# Editing a minibinder against a bacterial toxin 44 domain protein

The starting design is a 63-residue, three-helix minibinder that rests its second helix against a bacterial toxin 44 domain-containing protein from Bacteroidota.

Target sequence, possibly one domain of the protein: MSFITAEGARKAQLDATDRALVANALLAGAENIVKYNTGVCHDVVAYTLYMRGARISATELVQSTGQKWLDKFDYFRGEKWDGYSIIPKGKAVGFYRLVDKTFFHSAITTGNINEVRSVNGFKLGSGWNERVDLSWVLGNRNSDGTFNYDGTKIEVYISSL

Starting binder sequence: SLIEELQELLEELVNAKKTHSSNLPAYERRKDRILEKYIAIIGGNYESDEEIEKLMDSIREVI

The binder's Leu35, Tyr38, Ile39 and Ile42 cover a largely nonpolar target patch around Ala9, Ala58 and Val62. At one end, binder Asp32 hydrogen-bonds with the target from Ser57 to Thr59; at the other, the backbone of binder Gly43 bonds to target Arg10. All structures and binding outcomes here are computed, not measured.

## Leucine 35 to alanine

With leucine 35 changed to alanine, predicted binding rises sharply. Both side chains sit against target Ala58, Thr59 and Val62, but the backbones of binder Lys31 and Asp32 now also hydrogen-bond to Thr59. The smaller residue probably lets helix 2 settle closer. This candidate becomes the current lead.

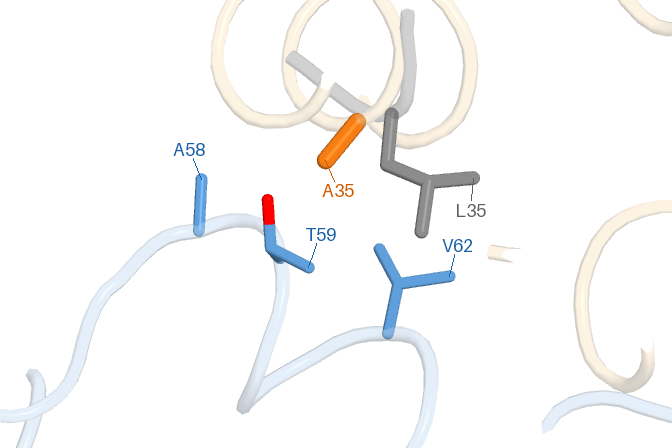
Leucine 35 to alanine, with the old side chain gray, the new one orange, and target Ala58, Thr59 and Val62 blue. Each close-up shows one of several predicted models, with close polar atoms joined by dashes; only those that persist from model to model count as bonds in the text.

## Alanine 35 to isoleucine, alanine 40 to lysine

The predicted verdict on alanine 35 to isoleucine with alanine 40 to lysine: binding is much worse. In the current lead, Ala35 nestles against the target and Ala40 only grazes target Gln13; this candidate has no reliable placement. Crowding by the branched isoleucine is plausible, although lysine may contribute. Neither edit is kept.

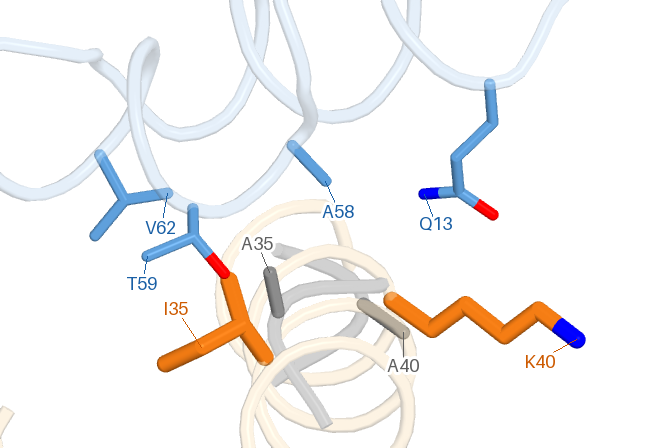
Alanine 35 to isoleucine and alanine 40 to lysine, with target Gln13, Ala58, Thr59 and Val62.

## Glutamate 36 to serine, isoleucine 42 to tyrosine

Changing glutamate 36 to serine and isoleucine 42 to tyrosine makes the modelled hold far looser. Binder Glu36 skims target Ala58 and Ile42 rests on target Ala9 beforehand; afterwards, no convincing complex emerges. Tyrosine may be too bulky here, but the edits are not tested separately. Both are discarded.

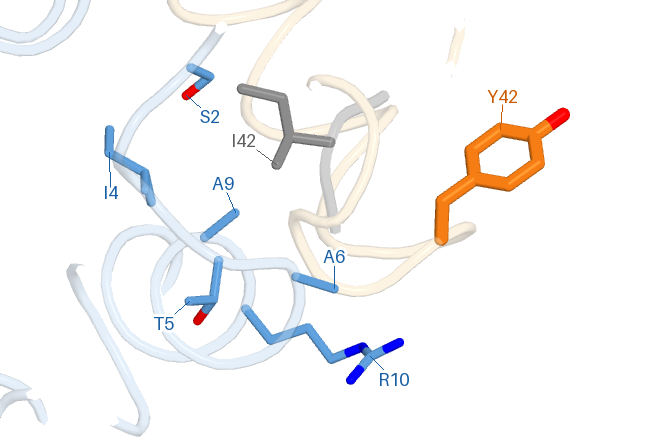
Isoleucine 42 to tyrosine, overlaid on the earlier pose near target Ala6, Ala9 and Arg10.

## Valine 14 to lysine, tyrosine 46 to glutamate, methionine 56 to lysine

Together, valine 14 to lysine, tyrosine 46 to glutamate and methionine 56 to lysine are expected to strengthen the complex. None of the old residues touches the target consistently. The new Glu46, in a binder loop, lies against target Ala6 and forms a salt bridge with Arg10. Binder Lys14 stays clear, and Lys56 brushes target Ser2. The charge pairing is an appealing explanation, though no candidate isolates it. All three edits carry forward.

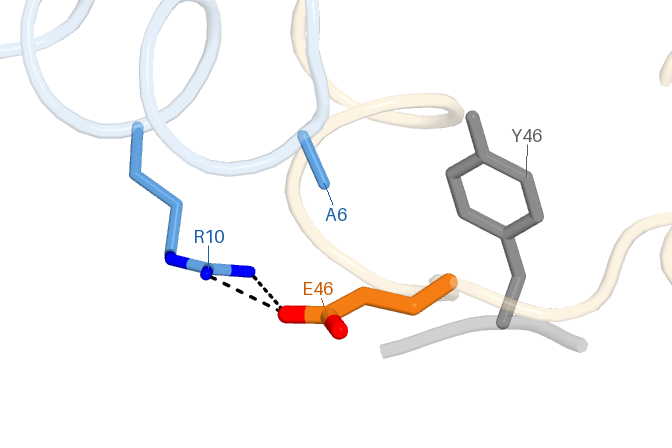
Tyrosine 46 to glutamate beside target Ala6 and Arg10, with the old binder overlaid on the new pose.

## Glycine 43 to tyrosine, glutamate 53 to phenylalanine

Glycine 43 to tyrosine, combined with glutamate 53 to phenylalanine, greatly weakens predicted affinity. The current lead bonds to target Arg10 through the Gly43 backbone, while its Glu53, on helix 3, hardly reaches target Met1 and Ser2. With both rings added, the binding arrangement becomes uncertain, perhaps because tyrosine blocks that close backbone approach. The current lead stands.

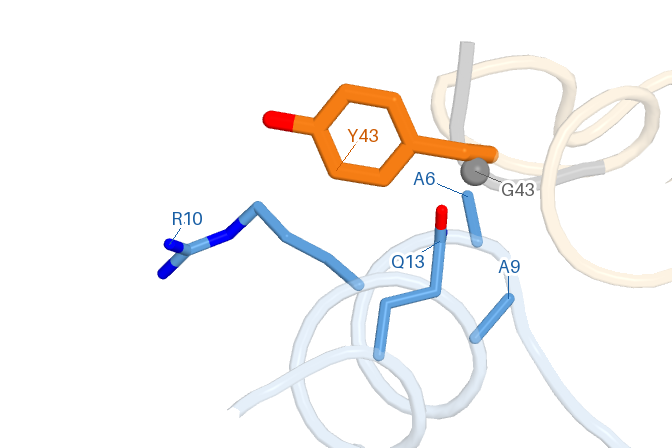
Glycine 43 to tyrosine, with target Ala6, Ala9, Arg10 and Gln13.

## Aspartate 32 to histidine

Against the current lead, aspartate 32 to histidine loses heavily on computed affinity. Aspartate hydrogen-bonds with both the side chain and backbone of target Thr59, whereas histidine merely leans on Ala58. New contacts appear with target Met1 and Ala6, but binder Glu46 loses its salt bridge. The ring seems a poor substitute for a compact hydrogen-bond acceptor, and Asp32 stays.

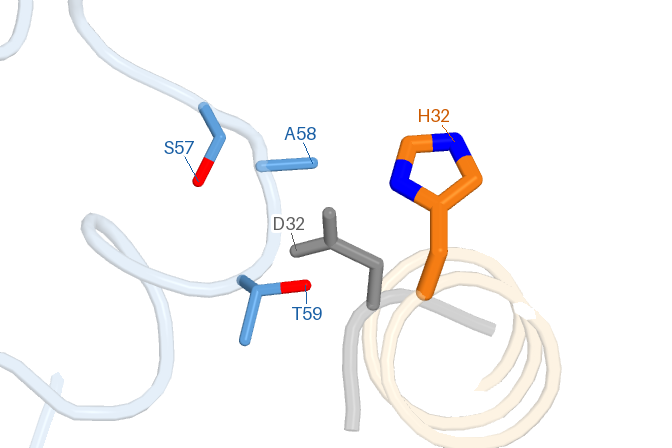
Aspartate 32 to histidine, with target Ser57, Ala58 and Thr59.

## Aspartate 32 to glutamine

With aspartate 32 changed to glutamine, modelled binding drops. The hydrogen bonds to target Thr59 give way to faint contact with Ser57, Ala58 and Thr59, and the binder's Glu46 salt bridge again disappears. Glutamine is polar but longer and neutral, which suggests that reach or charge matters here. The edit is set aside.

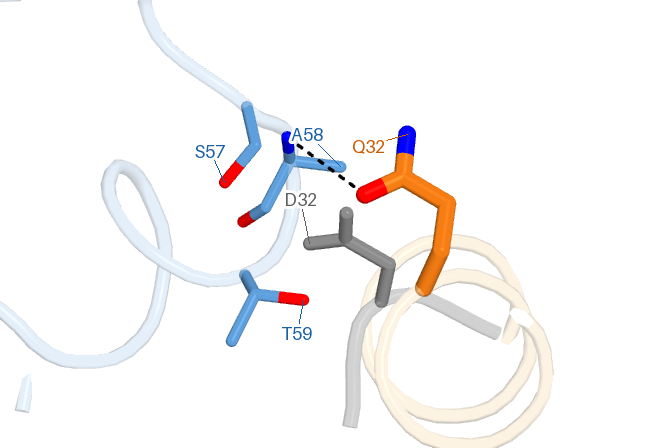
Aspartate 32 to glutamine, with target Ser57, Ala58 and Thr59.

## Histidine 20 to glutamate, aspartate 49 to asparagine

The computed verdict on histidine 20 to glutamate with aspartate 49 to asparagine: binding improves. Neither position, in helix 1 and a loop respectively, keeps contact with the target before or after. Binder Asp57 and Arg60 even lose hydrogen bonds to the backbone of target Met1, so the contacts do not explain the gain. Both edits join the current lead.

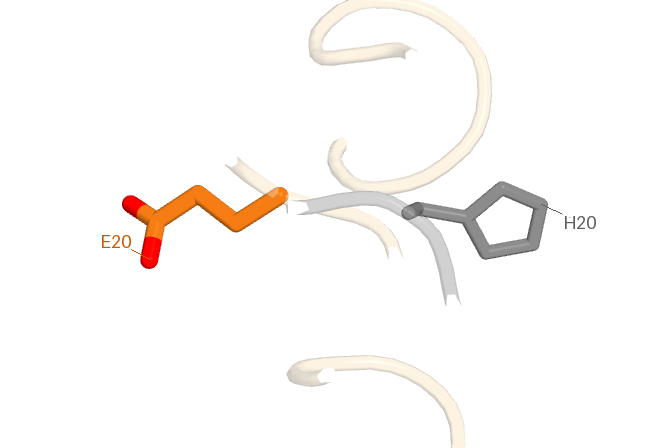
Histidine 20 to glutamate, with no target residue near enough to draw.

## Alanine 35 to tyrosine

Changing alanine 35 to tyrosine leaves the predicted hold much looser. The binder shifts, and position 35 leaves its usual patch to hydrogen-bond with target Glu31 and Tyr36 and press against target Lys35. Binder Asp32 loses its backbone bond to target Thr59, and binder Ile63 lifts off Thr59 and Val62. The ring apparently cannot fit the original site, and Ala35 remains.

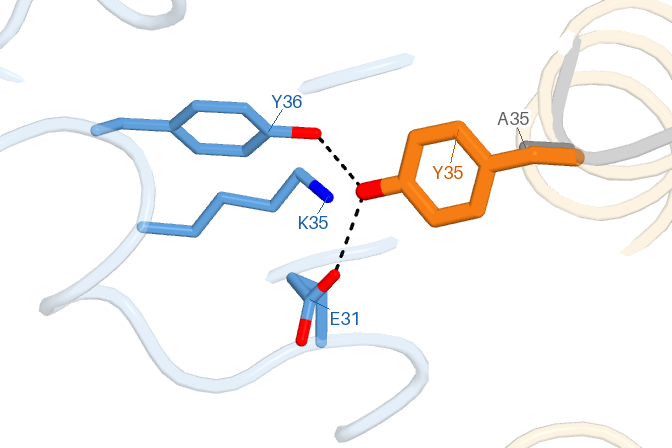
Alanine 35 to tyrosine beside target Glu31, Lys35 and Tyr36, with the old binder overlaid on the new pose.

## Lysine 31 to threonine, aspartate 32 to glutamine

Lysine 31 to threonine plus aspartate 32 to glutamine is expected to weaken the complex. Binder Lys31 lies against target Thr59 and bonds to it through the backbone; threonine scarcely touches it. Glutamine keeps some hydrogen bonding to Thr59 this time, but misses that residue's backbone. Either loss could matter, and neither edit is retained.

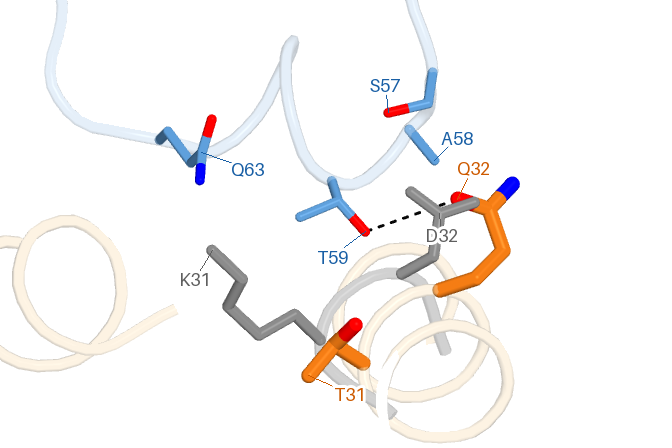
Lysine 31 to threonine and aspartate 32 to glutamine, with target Ser57, Ala58, Thr59 and Gln63.

## Isoleucine 39 to phenylalanine

Isoleucine 39 to phenylalanine leaves predicted affinity about as it is. The ring keeps isoleucine's contacts with target Ala9, Gln13 and Val62 and also reaches Ile4, Ala12, Ala58 and Leu61, while its backbone bonds to Gln13. This spot appears to have room for a larger nonpolar group, yet the extra contact brings no clear benefit. The current lead keeps Ile39.

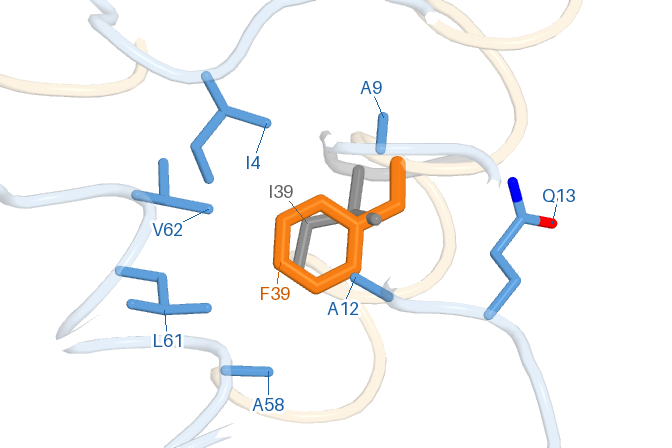
Isoleucine 39 to phenylalanine, among target Ile4, Ala9, Ala12, Gln13, Ala58, Leu61 and Val62.

## Glycine 43 to tyrosine

Against the current lead, glycine 43 to tyrosine alone loses badly on modelled affinity. The backbone bond to target Arg10 gives way to a binder that cannot be placed with confidence. This edit is thus damaging even without the phenylalanine that accompanied it earlier, probably because there is little room where the binder's backbone meets the target. Gly43 stays.

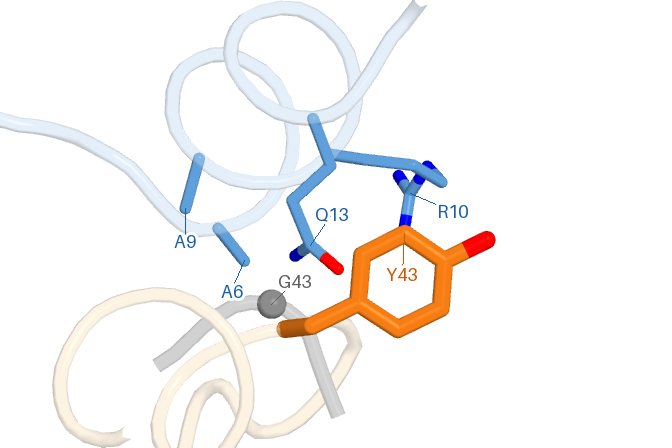
Glycine 43 to tyrosine, near target Ala6, Ala9, Arg10 and Gln13.

## Aspartate 32 to threonine, arginine 60 to histidine

With aspartate 32 changed to threonine and arginine 60 to histidine, predicted binding falls. Threonine still bonds to target Thr59, though not to its backbone. On binder helix 3, Arg60 lies against target Ser2 and Phe3; histidine instead meets Met1, Phe3, Gln63 and Thr65 and bonds to the target's Val62 backbone. The missing Thr59 bond fits the other replacements of Asp32, but histidine may share the blame. Both edits are dropped.

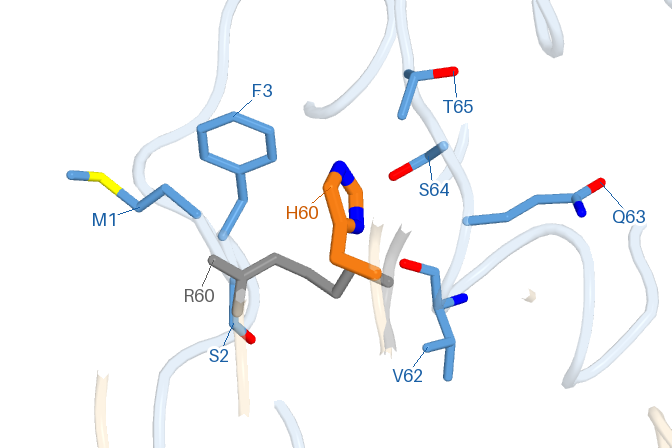
Arginine 60 to histidine, with target residues including Met1, Phe3, Val62, Gln63 and Thr65.

## Alanine 35 to threonine, alanine 40 to tyrosine, isoleucine 63 to tryptophan

The modelled verdict on alanine 35 to threonine, alanine 40 to tyrosine and isoleucine 63 to tryptophan: binding is far worse. In the current lead, the terminal Ile63 touches target Thr59, Val62 and Gln63, sharing part of the surface under binder Ala35. The candidate finds no dependable pose. Every edit adds bulk, so crowding is plausible but cannot be pinned on one. None is kept.

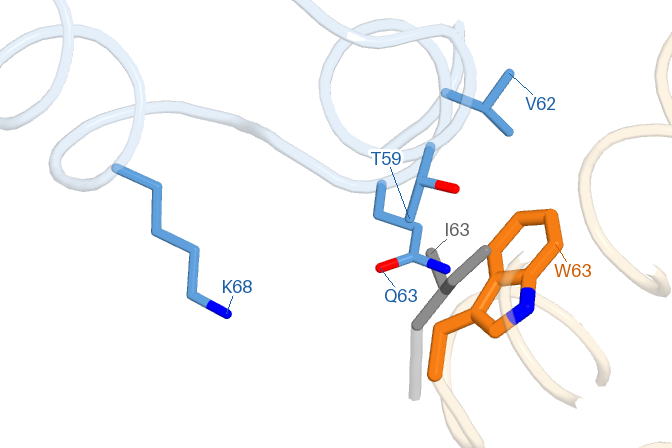
Isoleucine 63 to tryptophan, with target Thr59, Val62, Gln63 and Lys68.

## Isoleucine 39 to serine, isoleucine 42 to leucine, glycine 43 to tryptophan

Changing isoleucine 39 to serine, isoleucine 42 to leucine and glycine 43 to tryptophan greatly loosens the computed hold. The original residues engage target Ala9, Arg10, Gln13 and Val62; their replacements yield no trustworthy arrangement. Serine gives up nonpolar surface and tryptophan may obstruct as tyrosine seems to, though the effects cannot be separated. The current lead is unchanged.

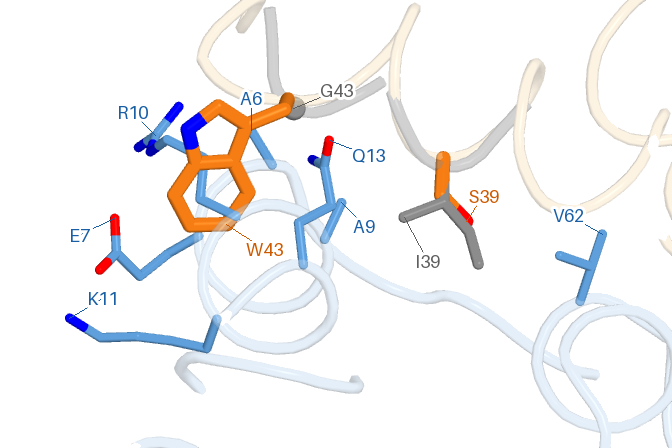
Glycine 43 to tryptophan and isoleucine 39 to serine, overlaid on the earlier pose near target Ala9, Arg10, Gln13 and Val62.

## Valine 62 to serine

Valine 62 to serine, on the binder's third helix, is expected to leave the complex about as strong. Valine only brushes target Lys68, and serine makes no lasting contact, so there is probably little to lose. The edit is not adopted.

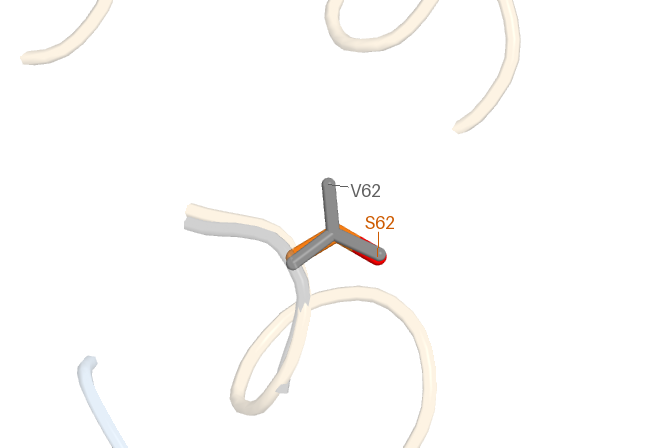
Binder valine 62 to serine, with no target residue close enough to show.

## Alanine 35 to valine, glutamate 36 to asparagine, isoleucine 42 to valine

Combining alanine 35 to valine, glutamate 36 to asparagine and isoleucine 42 to valine sharply weakens predicted affinity. Each position keeps its target neighbours, yet binder Asp32 loses its hydrogen bonds to target Thr59. Valine at 35 may prop the helix away, as leucine seems to, although the other edits could contribute. None carries forward.

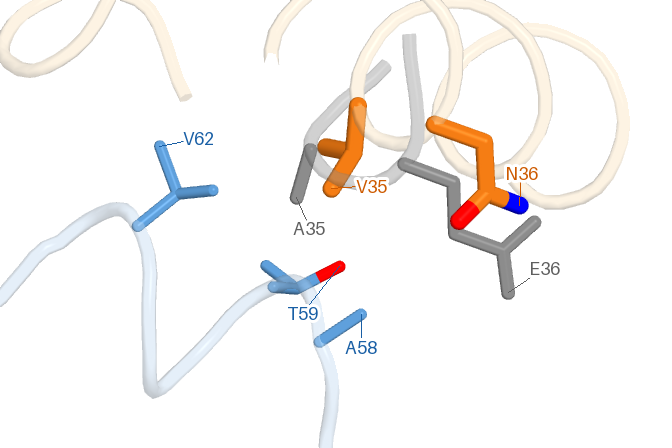
Alanine 35 to valine and glutamate 36 to asparagine, with target Ala58, Thr59 and Val62.

## The resulting design

The best design is the candidate that adds Glu20 and Asn49 to the earlier Ala35, Lys14, Glu46 and Lys56. It is predicted to bind far better than the start, with a confidently modelled interface.

Final binder sequence: SLIEELQELLEELKNAKKTESSNLPAYERRKDRIAEKYIAIIGGNEESNEEIEKLKDSIREVI

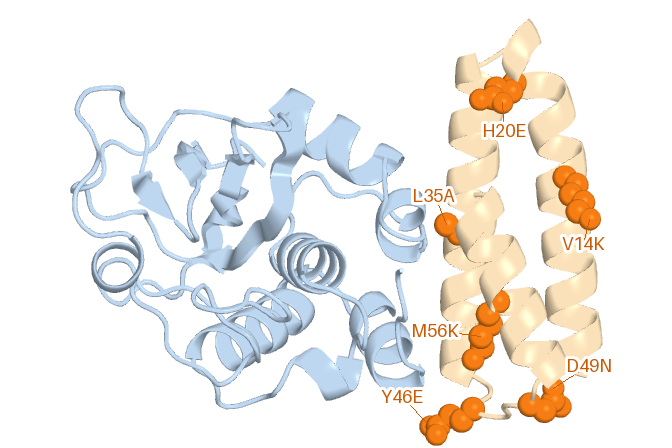
The final complex, with the target pale blue, the binder pale orange and side chains that differ from the start as orange spheres.

## What this target wants

The predictions favor a helix lying close against target Ala58, Thr59 and Val62. That calls for alanine at binder position 35 and aspartate at 32, whose short carboxylate appears suited to bonding with Thr59, alongside binder Lys31. Glycine is favored at 43, where the binder's backbone meets target Arg10.

Binder Tyr38, Ile39 and Ile42 supply nonpolar packing, and phenylalanine is tolerated at 39. At the edges, binder Arg60 covers target Ser2 and Phe3, and binder Ile63 covers target Thr59, Val62 and Gln63. Glutamate at 46 complements target Arg10, though its benefit appears only alongside other edits.

The predictions argue against bulk at binder positions 35 and 43, and against trading the Asp32 hydrogen bonds for more contact elsewhere.